User: The target is the excreted virulence factor EspC from Streptomyces sp. Ag109_O5-10, and the binder is an antibody Fv.

Target sequence: MDMSSREIRMPLGEIVAVLQDLNEFVVSLDRLGSRQAAGTADEHTVVKFIADWDVARRLARARHVISVALDAQLSEEDNAEIDALCDQGHFYGTDGATSPSTDQSG

Starting binder: VH: EVQLVESGGGLVQPGGSLRLSCAASGFTIRKSYMHWVRQAPGKGLEWVAEFDSEDGKAYYADSVKGRFTISADTSKNTAYLQMNSLRAEDTAVYYCARDIPTEGGATYGLGYGYWGQGTLVTVSS VL: DIQMTQSPSSLSASVGDRVTITCRASQSNIYLLAWYQQKPGKAPKLLIYSVSTLQSGVPSRFSGSRSGTDFTLTISSLQPEDFATYYCQQLSRTPLTFGQGTKVEIK

Here is the predicted structure of the unmutated complex.
């Protein structure tokens, strides 16, 4: 599939709903990072934010908005190709060994 | 024509178990969020659970967490609510519900547009 | 958990009256809110989703709005079929809490 020639339509209201969630997470994580640098937050604070603000579920819903649009507008073959690309990701946490390429310890 | 039909309600003693079913027609539950809502006699609506059929993730109200399990069987187009360790305060009409379909198919619904008729669960000695 | 405090708990009104029902969220970051109508012995019916979007087939006399943490359902001219109990629900964060309901009764 040629990604550069394909366009997907989404209702503006749904895009804005996703953007509001993403912006809340980006801004909140930036502020938590600053608080960790200042010694006024730690990893317990971040875990509590994720739980109390339902971040995992809201991110799954944001992903679902995109997935439904793709399912409705692309063939099964094209969607399978996109799924394969998404499956190439580096996923944190299942064995405790995976880490991002960014070195926070250095 | 979307339709949801609950079944499995009845009289049960405290500590007992029931499994509620929600048979769906007119849509495929595979890519839907399915929900359970209950209403005690003469009381308001209480959200119970949500199931994300795509990710297999379930979310529960604190009042039922650890005792109730929501699931789905996509081959039967049916959602379930397994209720264990039932208490008197679980007495209610149980509704299953589905998010509204989005226009153009770009997003999932943002409110419960379809509801079953409800099934009564009575927990009494 | 997000508390949805609905007011009033009941009201009496006449056909033709303008009716306003309010839900107040205990937190400010609620983006998804729905309103439902329920008649005795029946399942709830969705009226409004995403704060202000009217569900298909719902009469235009129903409207929804928001000011800060206060969400409002308005019926511009009450009709005989509008006597029912109304619920709000926030759908932003689990638990997806309902308001306690507002019963609209004939005067």
């Amino acid at each position: 599939m040629d990604m550069s020639s394909r366009e997907i339509r989404m209702p503006l209201g749904e895009i804005v709903a996703v953007l509001q969630d993403l912006n809340e997470f980006v801004v909140s994580l930036d502020r938590l990072g600053s608080r960790q640098a200042a010694g006024t937050a730690d990893e317990h604070t971040v875990v509590k934010f994720i739980a109390d603000w339902d971040v995992a579920r809201r991110l799954a819903r944001a992903r679902h908005v995109i997935s439904v649009a793709l399912d409705a507008q692309l063939s099964e073959e094209d969607n399978a190709e996109i799924d394969a690309l998404c499956d190439q990701g580096h996923f944190y946490g299942t064995d405790g060994a995976t880490s991002p390429s960014t070195d926070q310890s250095g | 024509e979307v339709q949801l039909v609950e079944s499995g309600g009845g009289l049960v003693q405290p500590g007992g178990s029931l499994r509620l079913s929600c048979a769906a027609s007119g849509f495929t539950i595979r890519k839907s969020y399915m929900h359970w809502v209950r209403q005690a006699p003469g009381k308001g609506l209480e959200w119970v659970a949500e199931f994300d059929s795509e990710d297999g993730k379930a979310y529960y109200a604190d009042s039922v967490k650890g005792r109730f399990t929501i699931s789905a069987d996509t081959s039967k187009n049916t959602a379930y609510l397994q209720m264990n360790s039932l208490r008197a305060e679980d007495t209610a009409v149980y509704y299953c519900a589905r998010d509204i379909p989005t226009e153009g198919g770009a997003t999932y619904g943002l409110g419960y547009g379809y509801w079953g008729q409800g099934t009564l669960v009575t927990v009494s000695s | 958990d997000i508390q949805m405090t609905q007011s009033p708990s009941s009201l009496s009104a006449s056909v033709g009256d303008r009716v306003t029902i309010t839900c107040r969220a205990s937190q400010s970051n609620i983006y998804l809110l729905a309103w439902y109508q329920q008649k005795p012995g029946k399942a709830p019916k969705l009226l409004i989703y995403s704060v202000s979007t009217l569900q298909s087939g719902v009469p235009s006399r129903f409207s929804g709005s928001r000011s800060g943490t206060d969400f409002t359902l308005t019926i511009s001219s009450l009709q005989p079929e509008d006597f029912a109990t109304y619920y709000c629900q926030q759908l932003s964060r689990t638990p997806l809490t309902f308001g306690q309901g507002t019963k609209v009764e004939i005067k």

What is the site like?

Advisor: It is mostly helical, with acidic E14, E24, D54 and D71, basic R57, R58, R61 and R63, and H64 and V68 nearby. All structures and outcomes here are computed, not measured. Binder residues carry HC or LC for heavy or light chain, and unprefixed residues are the target's. Numbering is sequential along each chain.

User: What does HC Y33D do to the starting design?

Advisor: HC Y33 rests against R61 and H64. The mutation brings a large predicted loss, with no reliable pose. Aspartate is probably too short and polar to replace the ring's packing.

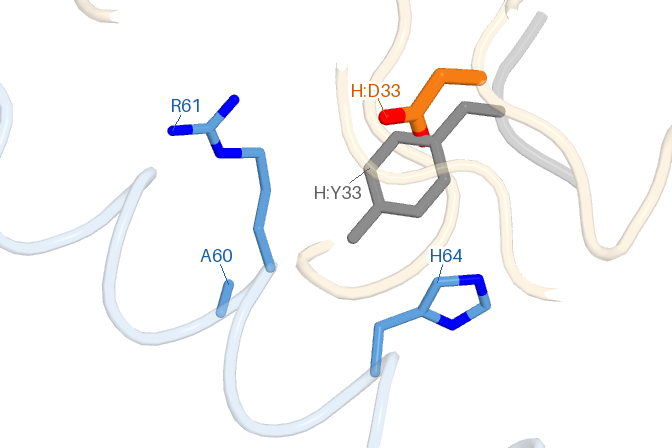
HC Y33D beside A60, R61 and H64, with the old side chain gray, the new one orange and target residues blue. Only one of the repeated predictions is pictured each time, with dashes for its possible hydrogen bonds; the text counts only contacts that most of the models share.

User: What about HC E50P and G105R with LC T94S and L96H?

Advisor: HC E50 forms a salt bridge with R57, and HC G105 grazes V68. LC T94 hydrogen-bonds to D54, and both it and LC L96 lie against R57. This mutant is expected to hurt badly, and its placement is uncertain. Disturbing three partners of R57 may be responsible, though no mutation is isolated.

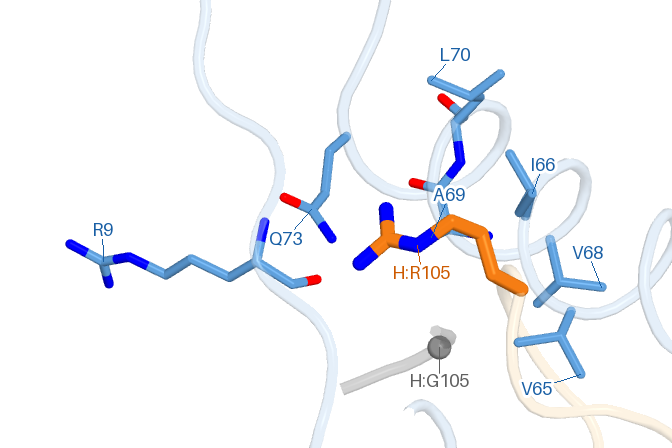
HC G105R overlaid on the earlier pose, near R9, V68 and A69.

User: And LC N29T with T94Q?

Advisor: LC N29 hydrogen-bonds to E24, while LC T94 holds D54 and touches R57. A large loss is predicted, without a trustworthy pose. Both replacements stay polar, so these bonds may depend on side-chain length and shape.

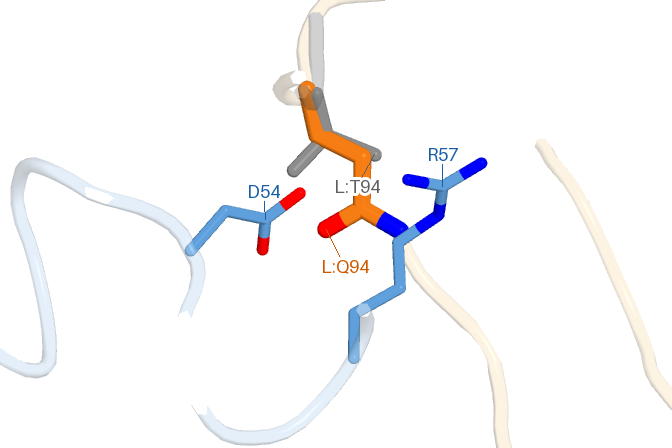
LC T94Q overlaid on the earlier pose, with D54 and R57.

User: How do HC Y33L, Y59T, G105S and T107L fare together?

Advisor: HC Y33 meets R61 and H64, HC Y59 lies against R57, and HC G105 and T107 skim V68. The set is expected to hurt severely. No dependable pose emerges, but removing two aromatic surfaces is a plausible cause.

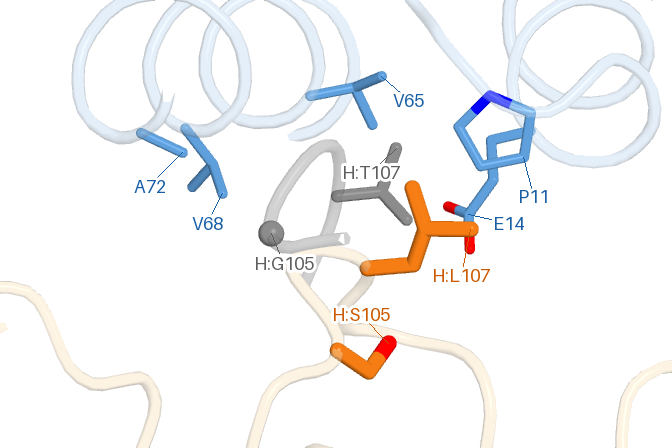
HC T107L and G105S overlaid on the earlier pose, near P11, E14 and V68.

User: What happens with LC Y31L?

Advisor: LC Y31 leans on Q20. Predicted binding is essentially unchanged, so the working design stays. Leucine also reaches Q20, suggesting that this contact needs no ring.

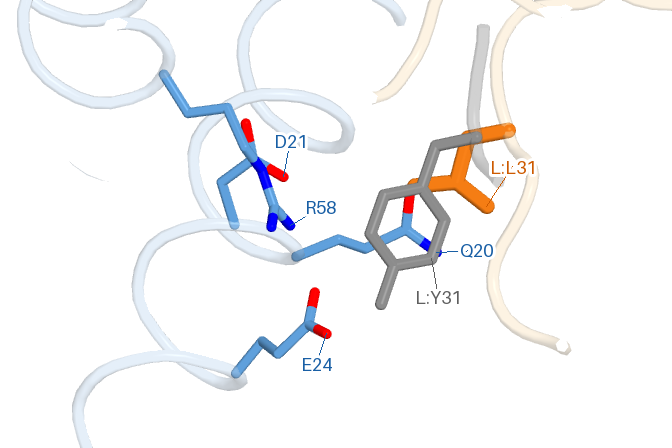
LC Y31L with Q20, D21, E24 and R58.

User: And HC D55Y with A106V?

Advisor: HC D55 pairs with R63, and HC A106 lightly touches V65 and V68. The prediction is about level, and neither is kept. The tyrosine packs against R63, the valine's backbone bonds to H64, and HC Y108 gains R57 while leaving V65. New contacts may offset the missing salt bridge.

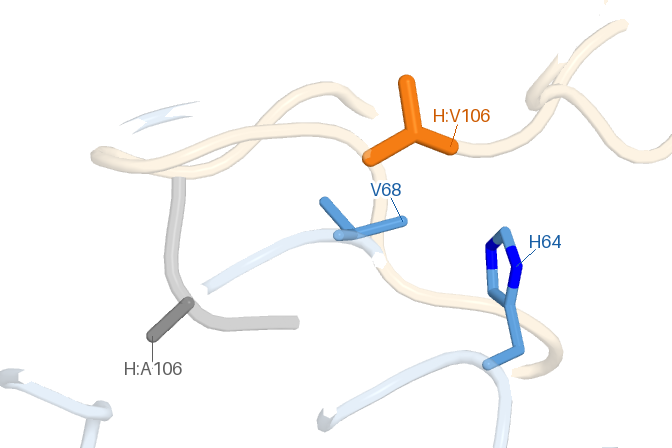
HC A106V with H64 and V68, the old binder overlaid on the new pose.

User: What about HC K31H with LC T94L?

Advisor: HC K31 makes a salt bridge with D71, and LC T94 bonds to D54. The pair gives a predicted loss and no clear pose. Histidine is mostly uncharged and leucine lacks a hydroxyl, so either could weaken a hold on an aspartate.

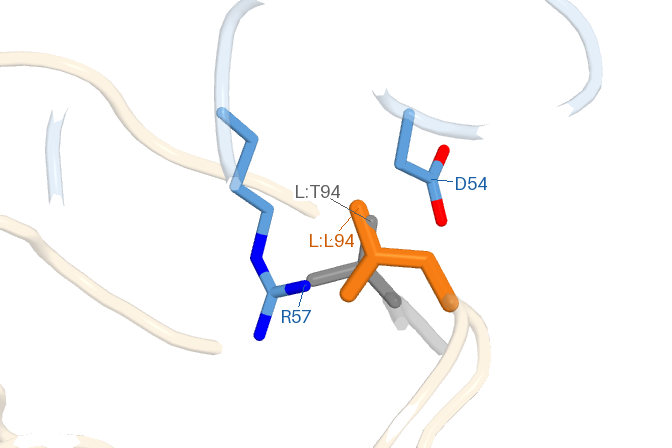
LC T94L with D54 and R57.

User: How about HC S53Y, D55F and G105R with LC S92N?

Advisor: HC S53 has no stable contact, HC D55 pairs with R63, and HC G105 brushes V68. The LC S92 backbone bonds to R57 and R61. The predicted loss is large, and the pose is unresolved. Added bulk or an arginine near R9 might interfere, but the cause cannot be singled out.

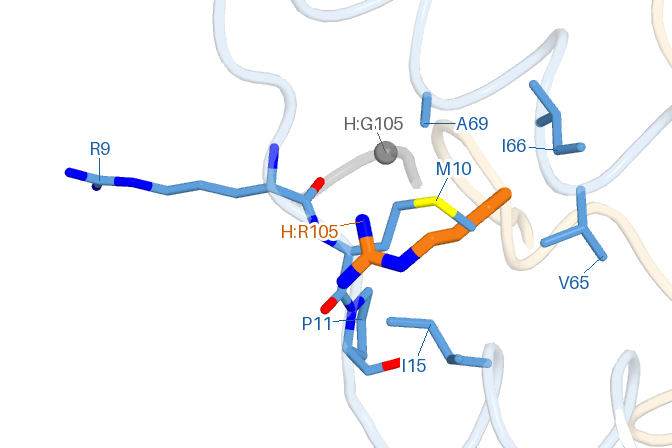
HC G105R overlaid on the earlier pose, near R9, P11 and V65.

User: What about HC D55E, T102I and G105I with LC S92N?

Advisor: Before mutation, HC D55 pairs with R63, HC T102 touches E14, HC G105 grazes V68, and LC S92 bonds to R57 and R61. This is a predicted gain, and all four enter the working design.

HC E55 keeps the salt bridge, HC I102 packs against P11, and HC I105 lightly meets R9, V68, A69, A72 and Q73. LC N92 only skims R57 and R58, and HC Y33 leaves R61, but LC Y31 gains hydrogen bonds to D21 and R58. Those bonds and the added nonpolar packing may explain the result, though no single mutation can take credit.

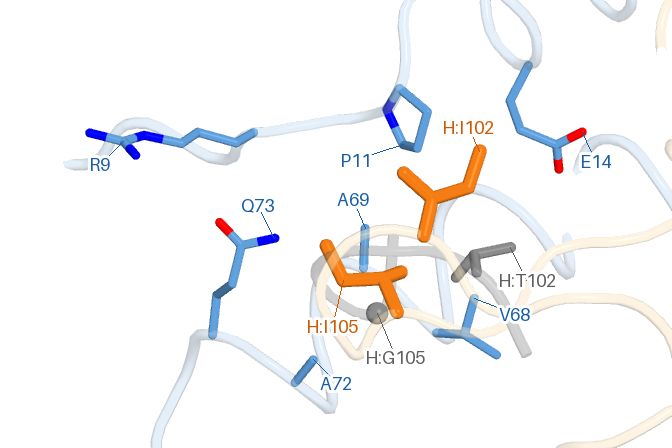
HC G105I and T102I with R9, P11, E14, V68 and A72.

User: And HC P101E with LC V51I?

Advisor: Neither old residue has a lasting target contact. The pair is expected to help, and both are carried forward. The new residues make no steady contact either, so the effect may be indirect, perhaps through loop shape.

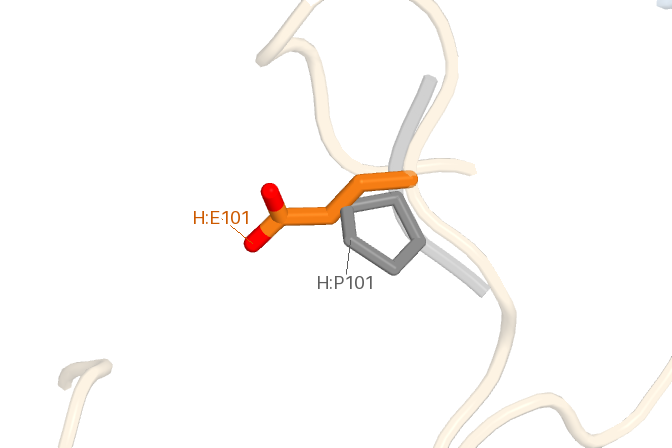
HC P101E, with no target residue close enough to draw.

User: What do HC Y33V and LC Y31F do?

Advisor: HC Y33 rests on H64, while LC Y31 packs against Q20 and D21 and bonds to D21 and R58. Together the mutations are expected to hurt. Valine hardly reaches H64, and phenylalanine packs against A17, Q20 and D21 without the hydrogen bonds. Either change could matter, since the earlier, neutral LC Y31L had no such bonds to lose.

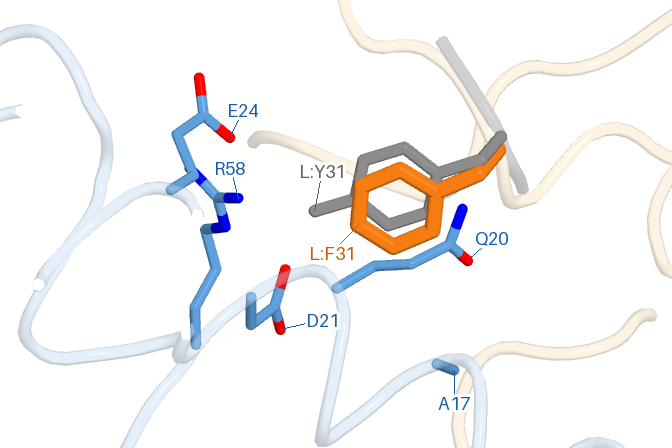
LC Y31F with A17, Q20, D21 and R58.

User: And HC K31R?

Advisor: HC K31 touches D71 and forms a salt bridge with it. No real change is predicted, so lysine stays. Arginine makes the same contacts, suggesting that either long, positive side chain serves.

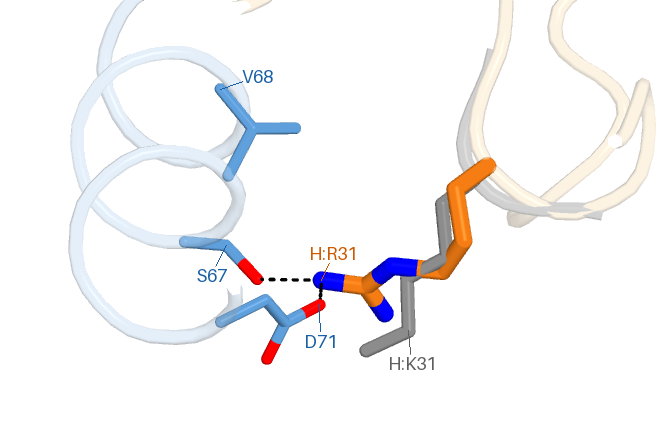
HC K31R with S67, V68 and D71.

User: What comes of HC L110Y?

Advisor: HC L110 sits against E14. The result is a predicted loss. Tyrosine keeps that contact and adds hydrogen bonds to the backbone of G13 and E14, but HC Y108 loses its backbone bond to R61. The larger ring may displace the loop, outweighing its new bonds.

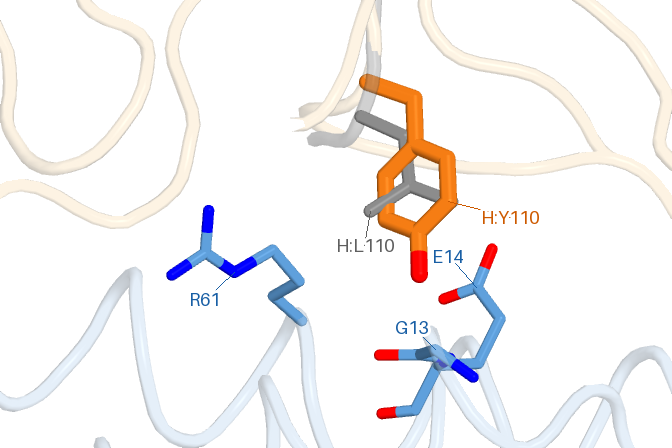
HC L110Y with G13, E14 and R61.

User: How does LC L91R fare?

Advisor: LC L91 only grazes R57. The mutation is expected to help and joins the working design. The arginine has no steady target contact, but HC D52 gains a hydrogen bond to H64, and HC D52 and E54 both pack against it. HC Y108 loses a bond to R57. A shift in how the Fv sits may be responsible, though the contacts leave this unsettled.

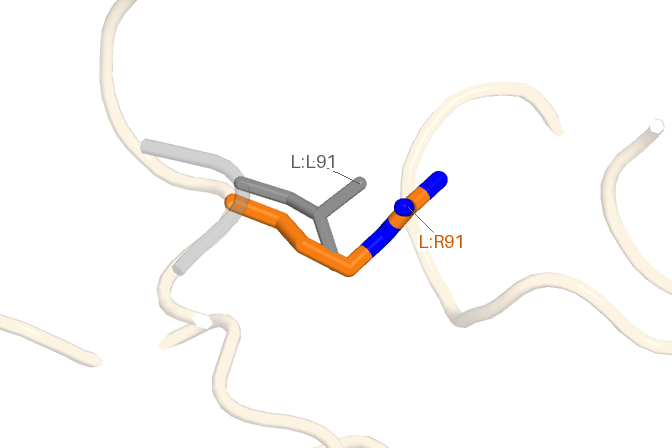
LC L91R, with no target residue close enough to draw.

User: What about LC R93Q?

Advisor: LC R93 lies against W53 and D54, close to the like charge of R58. Predicted binding holds steady, and the mutation is not kept. Glutamine still touches D54 and bonds to the backbone of D52, but leaves W53. Relief from repulsion may balance the lost packing.

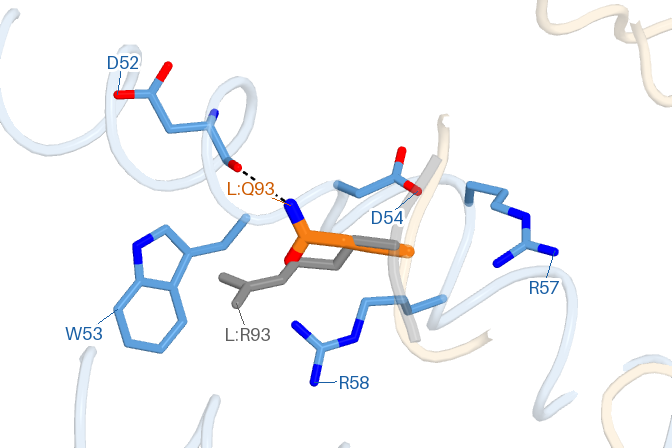
LC R93Q with D52, W53, D54 and R58.

User: And HC E50W with E55D?

Advisor: HC E50 and E55 form salt bridges with R57 and R63, respectively. A large predicted loss follows, with no credible pose. Aspartate at HC 55 pairs with R63 in the starting design, so the bulky, uncharged tryptophan is the likelier cause.

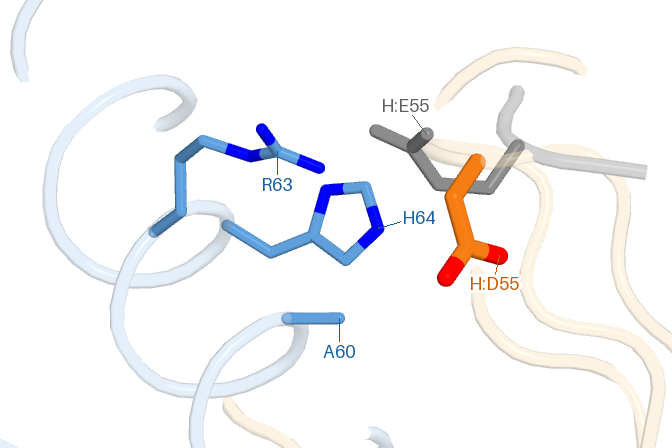
HC E55D overlaid on the earlier pose, with A60, R63 and H64.

User: Which design is best overall?

Advisor: It is the one carrying HC D55E, P101E, T102I and G105I with LC V51I, L91R and S92N. It shows a large predicted gain over the start, with moderate confidence in the modelled interface.

Final binder: VH: EVQLVESGGGLVQPGGSLRLSCAASGFTIRKSYMHWVRQAPGKGLEWVAEFDSEEGKAYYADSVKGRFTISADTSKNTAYLQMNSLRAEDTAVYYCARDIEIEGIATYGLGYGYWGQGTLVTVSS VL: DIQMTQSPSSLSASVGDRVTITCRASQSNIYLLAWYQQKPGKAPKLLIYSISTLQSGVPSRFSGSRSGTDFTLTISSLQPEDFATYYCQQRNRTPLTFGQGTKVEIK

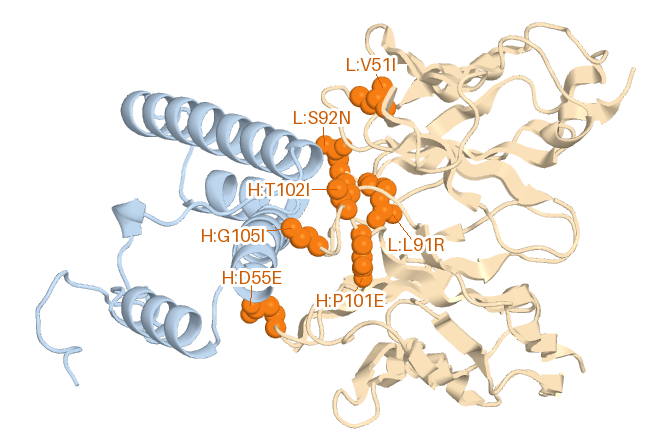
The whole final complex, with the target pale blue, the binder pale orange and side chains that differ from the start as orange spheres.

User: What does this target want from a binder?

Advisor: The predictions favor complementary charges: glutamate at HC 50 for R57, an acid at HC 55 for R63, and lysine or arginine at HC 31 for D71. They favor tyrosines at HC 33, 59 and 108 against H64, R57 and R61, and isoleucines at HC 102 and 105 near P11. Polar side chains at LC N29, Y31 and T94 supply hydrogen bonds to E24, D21 and D54. Much of this rests on contacts and combined mutations. LC R91 is favored on its own, apparently indirectly, while LC 93 tolerates glutamine.

The predictions argue against aspartate at HC 33 and tyrosine at HC 110. Every mutant that replaces HC Y33, HC E50 or LC T94, or puts arginine at HC 105, gives a predicted loss, so those changes are best avoided, even though most appear only in combination.